Scientist: The target is dimethyladenosine transferase from Actinomycetes, possibly one domain of it: MKKCFVSVDRFIPVDAQKIFDLVATPTEHPRIDGSGTVQTSNVQGPERLSLGDTFSVDMKFGAKYRMTNTVVEIEEGRLIAWKPGGDYVWRYRFSPVEGGTVVTEEWDASSSKRCFMMRLLGFPRRNRRGITQTLARIHTIVAPH

The starting minibinder is: EDEITARLIARAFRIAEKMAARNSKDSDDAEDIAELMSLLIKLASENERGGNPAIMYAIDYLLNKLFGFLQ

Predicted starting complex, target first:
């Protein structure tokens, strides 16, 4: 039983590599972000993510600050993970299956020293909602009807 | 509502910057920690209705700062 860990699966009838390419492109992140806010020109990073790359999202709401993410794990077409400035991990897994791909997005704060506080502030529930919306947006983008 | 939330975030960031600028521990740190915690709770409550990711990112950034001061 893991506290401060959220994992959501979605089947998408598209090859894993196509979905991976979308997620590995930082400038596409505002389109797929299920939590809602679009950062138009505020994403800085390489055109395509590789292990150890950083990419940043500039936030301007009440204050100005930059959230910098570092890619900590990548398996081409199968997995990509990054850490923001905290001690938790955002992770995507792309599992090929008959007819498409099972895409899994995870928010993994299971080893975070801030786990208790994040639970009190409602992060697991809100991240589940955001992940579910993100997966739906990815589905629409890569498999339009 | 968004204006009120933005002011709360600005206040929380000012407190965090003030705490980071201090060279010594004193009773002002305890008061600032309590106020920052109160602001984080209030911000989380406000975000229940809207789900604004900017608020969640701000809370995470500030929580990381607060955790560092609680060590």
């Amino acid at each position: 039983m893991k506290k401060c860990f959220v994992s959501v699966d979605r089947f998408i009838p598209v090859d894993a590599q196509k979905i991976f390419d979308l997620v590995a492109t930082p400038t596409e992140h505002p389109r797929i972000d299920g939590s809602g806010t679009v950062q138009t020109s505020n994403v800085q990073g390489p055109e395509r993510l590789s292990l150890g790359d950083t990419f940043s999202v500039d936030m301007k709401f009440g204050a100005k600050y930059r959230m910098t993410n570092t890619v900590v794990e990548i398996e081409e077409g199968r997995l990509i993970a990054w850490k923001p400035g905290g001690d938790y991990v955002w992770r995507y897994r792309f599992s090929p299956v008959e007819g498409g791909t099972v895409v899994t997005e995870e928010w993994d704060a299971s080893s975070s020293k801030r786990c208790f506080m994040m639970r009190l502030l409602g992060f697991p529930r809100r991240n589940r909602r955001g992940i579910t919306q993100t997966l739906a947006r990815i589905h629409t983008i890569v498999a339009p009807h | 509502e968004d204006e009120i939330t933005a002011r709360l975030i600005a206040r929380a960031f000012r407190i965090a910057e003030k705490m980071a600028a201090r060279n010594s521990k004193d009773s002002d740190d305890a008061e600032d920690i309590a106020e920052l915690m109160s602001l984080l709770i209030k911000l989380a409550s406000e975000n229940e209705r809207g789900g604004n990711p900017a608020i969640m990112y701000a809370i995470d950034y500030l929580l990381n700062k607060l955790f560092g001061f609680l060590q």

Colleague: All structures and binding outcomes here are computed, with no affinity measurements behind them.

Scientist: What does I41V do in the binder's second helix?

Colleague: The starting design has no reliable placement on the target, so Ile41 has no assignable contacts. The mutation is predicted to be neutral. Val41 only grazes target Leu121, and the starting design remains our template, the best design so far.

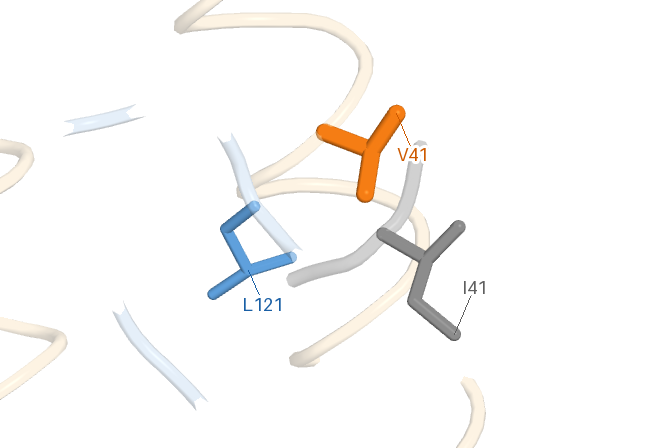
I41V beside target Leu121, with the old side chain gray, the new one orange and target residues blue. Each close-up shows one of several predicted models, with close polar atoms joined by dashes; only those that persist from model to model count as bonds in the text.

Scientist: And Y57N, in helix 3?

Colleague: Tyr57 likewise has no dependable contacts. The modelled interface improves, and this variant becomes the template. Asn57 rests against target Met59, and the binder now has a defined position, perhaps because a small amide fits more easily than an aromatic ring.

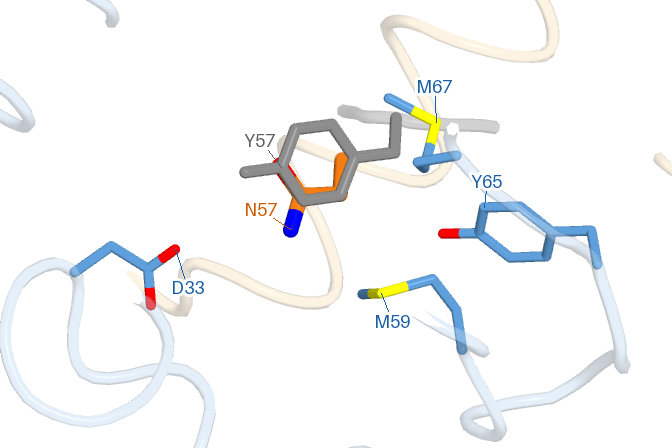
Y57N with target Asp33, Met59, Tyr65 and Met67.

Scientist: What about F67M, further along that helix?

Colleague: Phe67 lies against target Arg114 and Met117. Predicted affinity is about the same, so the template stays. The new methionine keeps both contacts, suggesting that another sizeable nonpolar side chain can stand in for the ring.

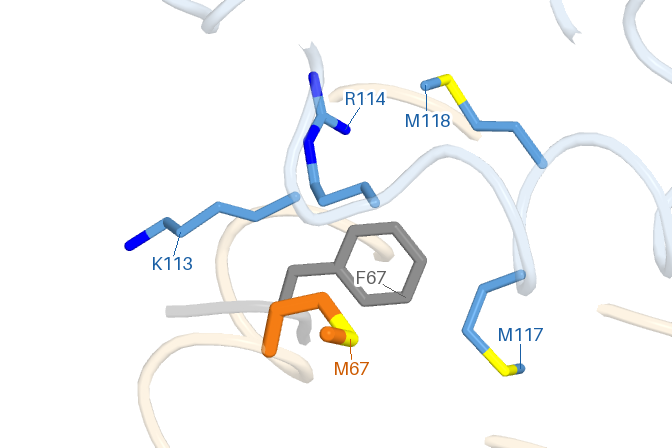
F67M with target Lys113, Arg114, Met117 and Met118.

Scientist: How does A10K/F13Y fare in helix 1?

Colleague: Ala10 brushes target Gly62, while Phe13 sits against target Ala63 and Tyr65. The modelled interface deteriorates sharply, and the pair is dropped. No reliable binding mode remains. Both mutations add polarity at the interface, but their effects cannot be separated here.

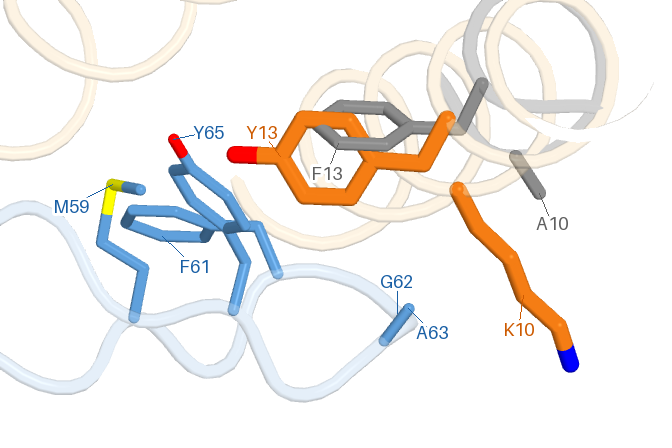
A10K/F13Y with target Phe61, Gly62, Ala63 and Tyr65.

Scientist: What does F13Q do alone?

Colleague: It replaces the same ring against target Ala63 and Tyr65, and is predicted to be strongly deleterious. The binder can no longer be placed with confidence. This isolates position 13: a flexible, polar glutamine probably cannot reproduce the ring's flat, nonpolar surface. Phe13 stays.

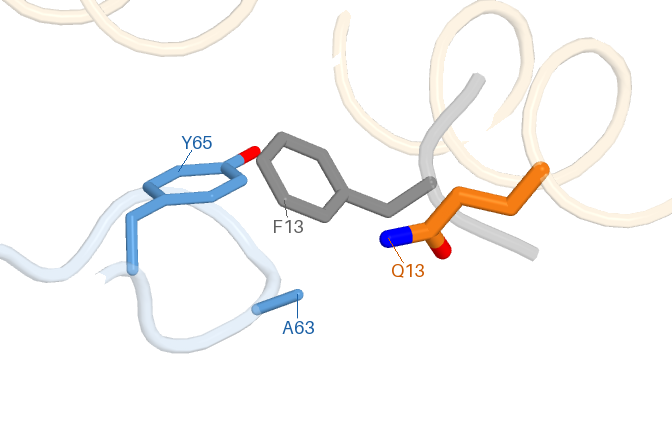
F13Q beside target Ala63 and Tyr65.

Scientist: And F13L/R49A?

Colleague: Besides Phe13 on that patch, this changes Arg49 in helix 2, which just reaches target Arg129. The modelled interaction gets much weaker, again without a trustworthy arrangement, so neither is kept. Hydrophobicity alone may be insufficient at position 13, although R49A could contribute.

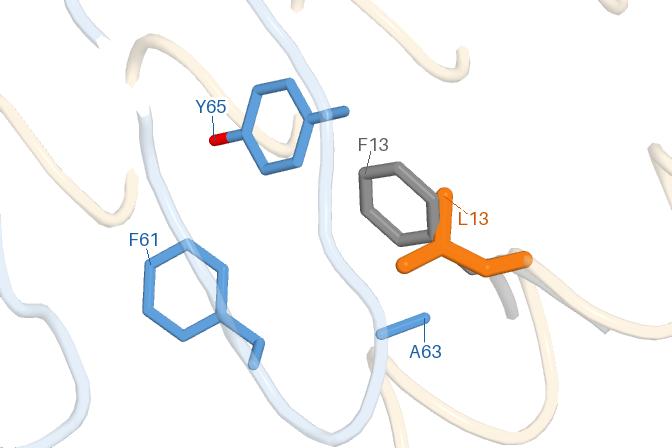
F13L with target Phe61, Ala63 and Tyr65.

Scientist: What happens with N52S/F67V?

Colleague: Asn52, in the loop before helix 3, contacts target Val38, and Phe67 meets target Arg114 and Met117. Predicted affinity decreases, and the template stands. The binder's placement becomes uncertain. Short, branched valine may lack the reach that methionine has, but the loop mutation could also be responsible.

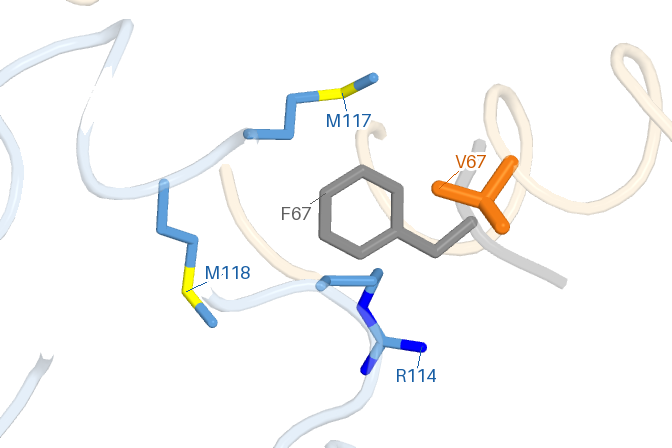
F67V with target Arg114, Met117 and Met118.

Scientist: How about A10V/A44P?

Colleague: Ala10 lightly touches target Gly62, and Ala44 in helix 2 has a backbone hydrogen bond to target Arg126. The pair is predicted to be deleterious and is set aside. No dependable complex emerges. Proline lacks a backbone amide hydrogen and may distort helix 2, though Val10 is not ruled out.

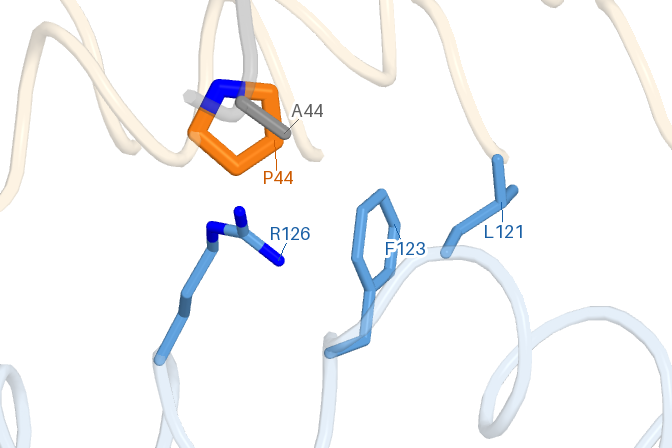
A44P with target Leu121, Phe123 and Arg126.

Scientist: What does A6K/N64G do?

Colleague: Ala6 in helix 1 skims target Phe61 and Gly62, as Asn64 in helix 3 does target Gly86 and Arg114. The modelled interaction gets stronger, and both mutations enter the template. Lys6 packs against target Phe61 and Gly62, plausibly through its long hydrocarbon stem, while Gly64 only grazes target Arg114. Binder Leu63 also trades target Phe123 for Arg114 and Met117, so the gain could come from either end.

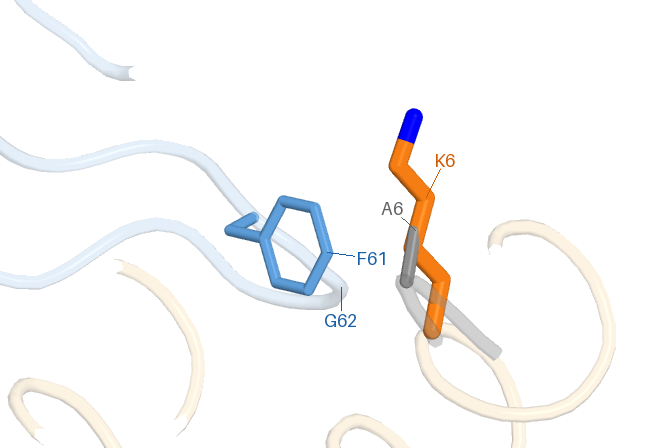
A6K beside target Phe61 and Gly62.

Scientist: And N47D/M56D?

Colleague: Asn47 in helix 2 has marginal contact with target Arg126, and Met56 in helix 3 lies against target Phe123 and Arg126. Predicted affinity decreases, so the template is unchanged. Both aspartates form salt bridges with that arginine, but position 56 loses target Phe123, and binder Ala44 loses target Leu121. The charge pairs probably fail to repay the lost packing and the cost of stripping water from carboxylates.

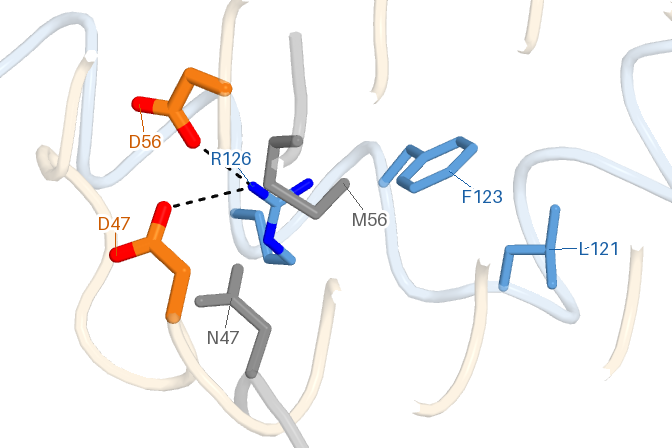
N47D/M56D with target Leu121, Phe123 and Arg126.

Scientist: What about A54Q, early in helix 3?

Colleague: Ala54 rests on target Phe61. The mutation is predicted to be neutral and is not retained. Gln54 keeps that contact and adds target Thr37, so an extra contact need not bring a gain.

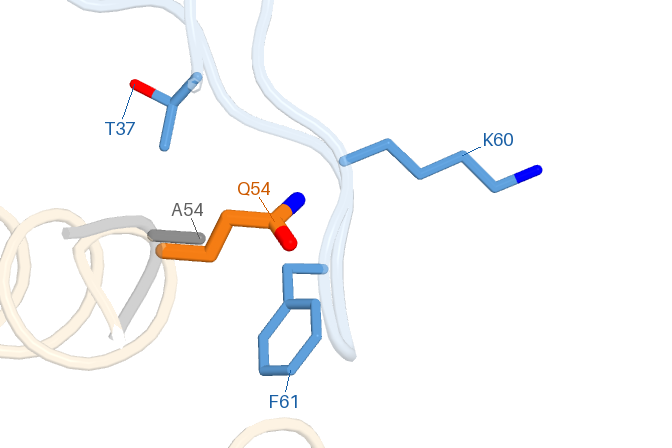
A54Q with target Thr37, Lys60 and Phe61.

Scientist: How does G51E/Y61F compare?

Colleague: The binder's loop residue Gly51 brushes target Arg129, and its Tyr61 in helix 3 leans on target Tyr65. The modelled interaction is essentially unchanged, and the template stays. Glu51 finds no lasting partner, while the new phenylalanine still meets target Tyr65, suggesting that the binder's hydroxyl is dispensable.

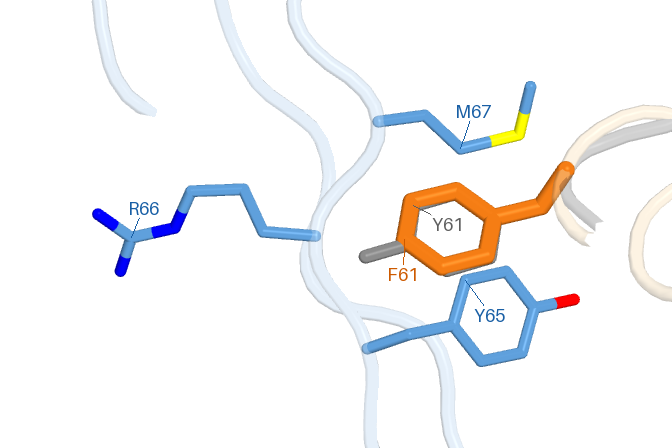
Y61F with target Tyr65, Arg66 and Met67.

Scientist: And L40I/A44L, both in helix 2?

Colleague: Leu40 grazes target Leu121. Ala44 packs against that residue and has its backbone hydrogen bond to target Arg126. Predicted affinity decreases greatly, and the pair is discarded. Ile40 has no persistent contact, while Leu44 keeps the bond and touches target Leu121, Phe123 and Arg126. However, the binder shifts, separating its Phe13 from target Ala63 and its Lys6 and Ile9 from target Gly62. Extra bulk at position 44 may push it out of place, though L40I could share the blame.

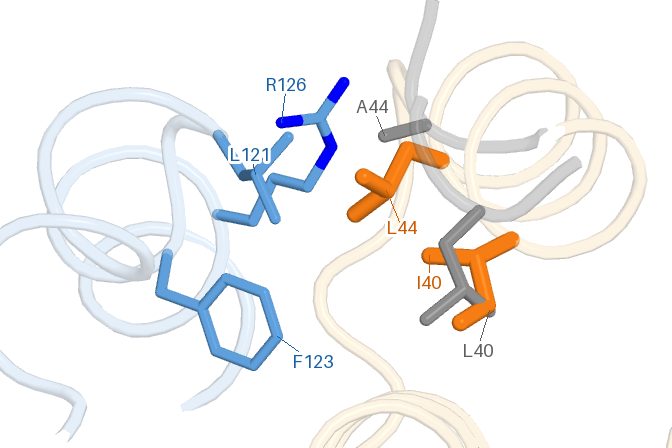
L40I/A44L with target Leu121, Phe123 and Arg126.

Scientist: What happens with I41F/M56W?

Colleague: Ile41 scarcely reaches target Leu121, and Met56 contacts target Phe123 and Arg126. The pair is predicted to be beneficial and joins the template. Phe41 covers target Met117, Leu120 and Leu121, while Trp56 keeps methionine's partners and adds target Leu121. Binder Glu48 also gains a backbone hydrogen bond to target Arg129. The larger rings likely cover this hydrophobic patch more fully, but neither can be credited alone.

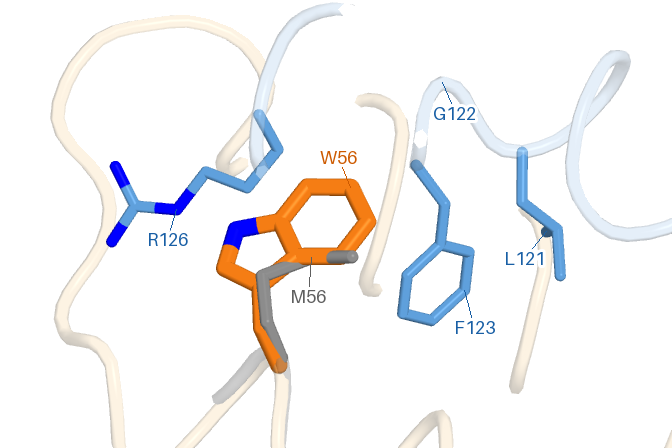
M56W with target Leu121, Gly122, Phe123 and Arg126.

Scientist: How about A44Y/N57Y?

Colleague: Ala44 sits against target Leu121, and Asn57 against target Met59. The modelled interface deteriorates severely, so the template holds. Tyr44 contacts target Leu121, Gly122 and Arg126, hydrogen bonding to the glycine's backbone. Tyr57 hydrogen bonds to target Asp33 and meets target Val57, Met59 and Met67. Yet the binder moves: Phe41 loses target Met117 and Leu120, and Trp56 loses target Leu121. Either tyrosine may be too bulky to preserve that packing, consistent with earlier variants at both positions.

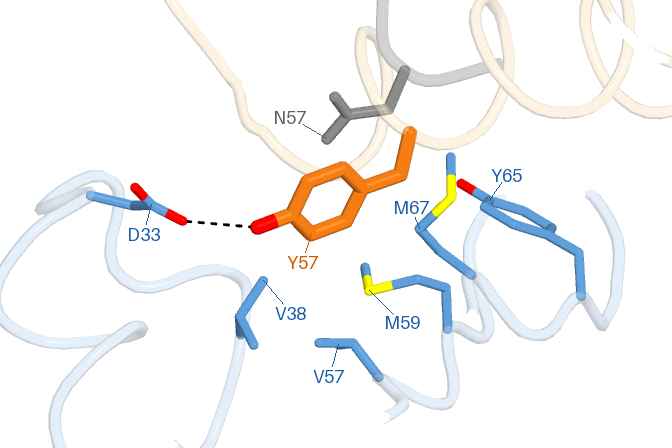
N57Y with target Asp33, Val57, Met59 and Met67.

Scientist: What does Y61L do?

Colleague: Binder Tyr61 lies on target Tyr65. Predicted affinity hardly changes, and the template keeps tyrosine. Leu61 contacts target Tyr65 and Met67, with gains and losses elsewhere. This position seems to need nonpolar surface without requiring a ring.

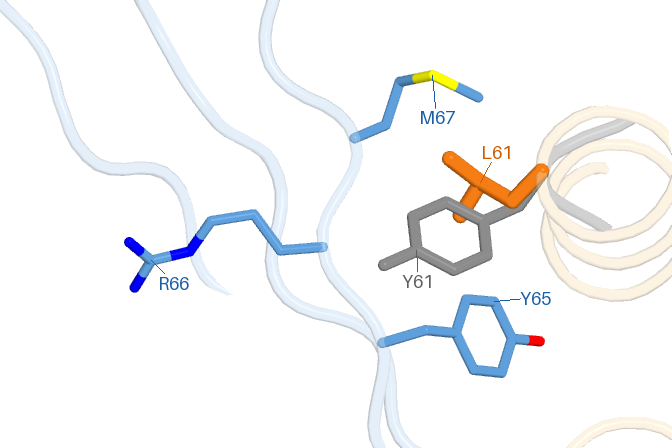
Y61L with target Tyr65, Arg66 and Met67.

Scientist: And T5S/N47A?

Colleague: Thr5 in helix 1 lightly touches target Phe61, and Asn47 has no consistent partner. Predicted affinity increases, making this the template. Ser5 packs against target Phe61, while Ala47 also lacks a steady contact. Elsewhere, binder Glu48 exchanges its backbone hydrogen bond with target Arg129 for a salt bridge, binder Asn52 meets target Phe61, and binder Asn57 hydrogen bonds to target Thr37, though some other packing is lost. Subtle resettling may explain the gain, but the contacts do not reveal which mutation drives it.

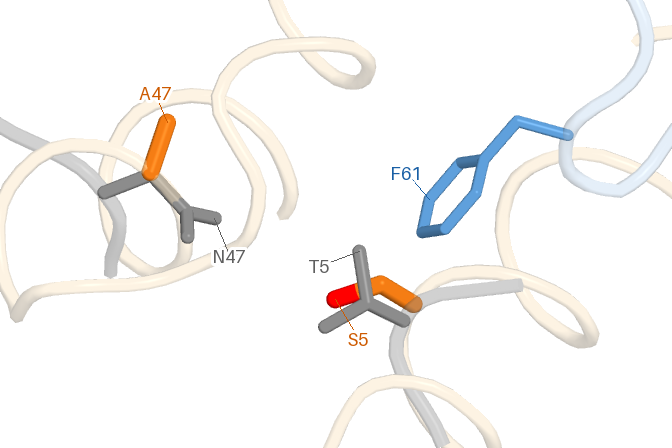
T5S/N47A with target Phe61.

Scientist: Which design is best overall?

Colleague: The one carrying T5S/A6K/I41F/N47A/M56W/Y57N/N64G. Its modelled interaction is far stronger than the starting design's, and its interface is confidently predicted. Its sequence is: EDEISKRLIARAFRIAEKMAARNSKDSDDAEDIAELMSLLFKLASEAERGGNPAIWNAIDYLLGKLFGFLQ

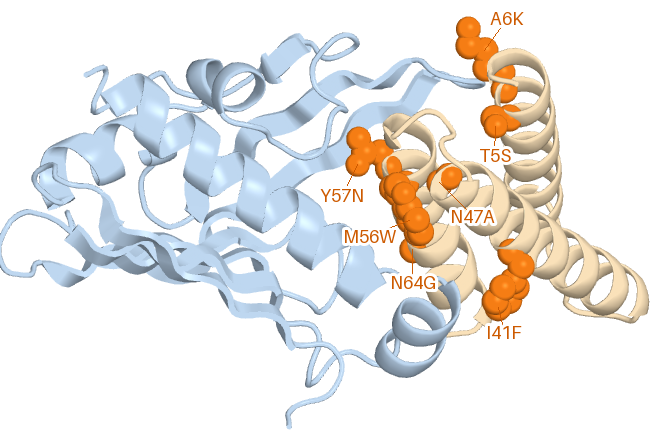
The whole final complex, with the target pale blue, the binder pale orange and side chains that differ from the start as orange spheres.

Scientist: What does this target want from a binder?

Colleague: The predictions favor nonpolar packing on two patches. On the target stretch from Phe61 to Tyr65, the binder lays Ser5, Lys6, Ile9 and Phe13, with every variant that replaces Phe13 faring much worse. Binder position 61 is more forgiving, accepting tyrosine, phenylalanine or leucine. On the target surface from Met117 to Phe123, the predictions favor large hydrophobic side chains: the binder's Phe41 and Trp56 as a pair, and phenylalanine or methionine at 67.

They also favor small binder residues at two sites: asparagine at 57, supported by a single mutation, and alanine at 44, supported only by paired ones. Salt bridges complete the modelled interface, from binder Glu48 to target Arg125 and Arg129 and from binder Asp60 to target Arg114, although no variant mutates those acids.

The predictions argue against proline or bulk at 44, tyrosine at 57 and, more tentatively, aspartate at 56 or valine at 67. They favor added contacts that preserve the packing on both patches over those that displace it.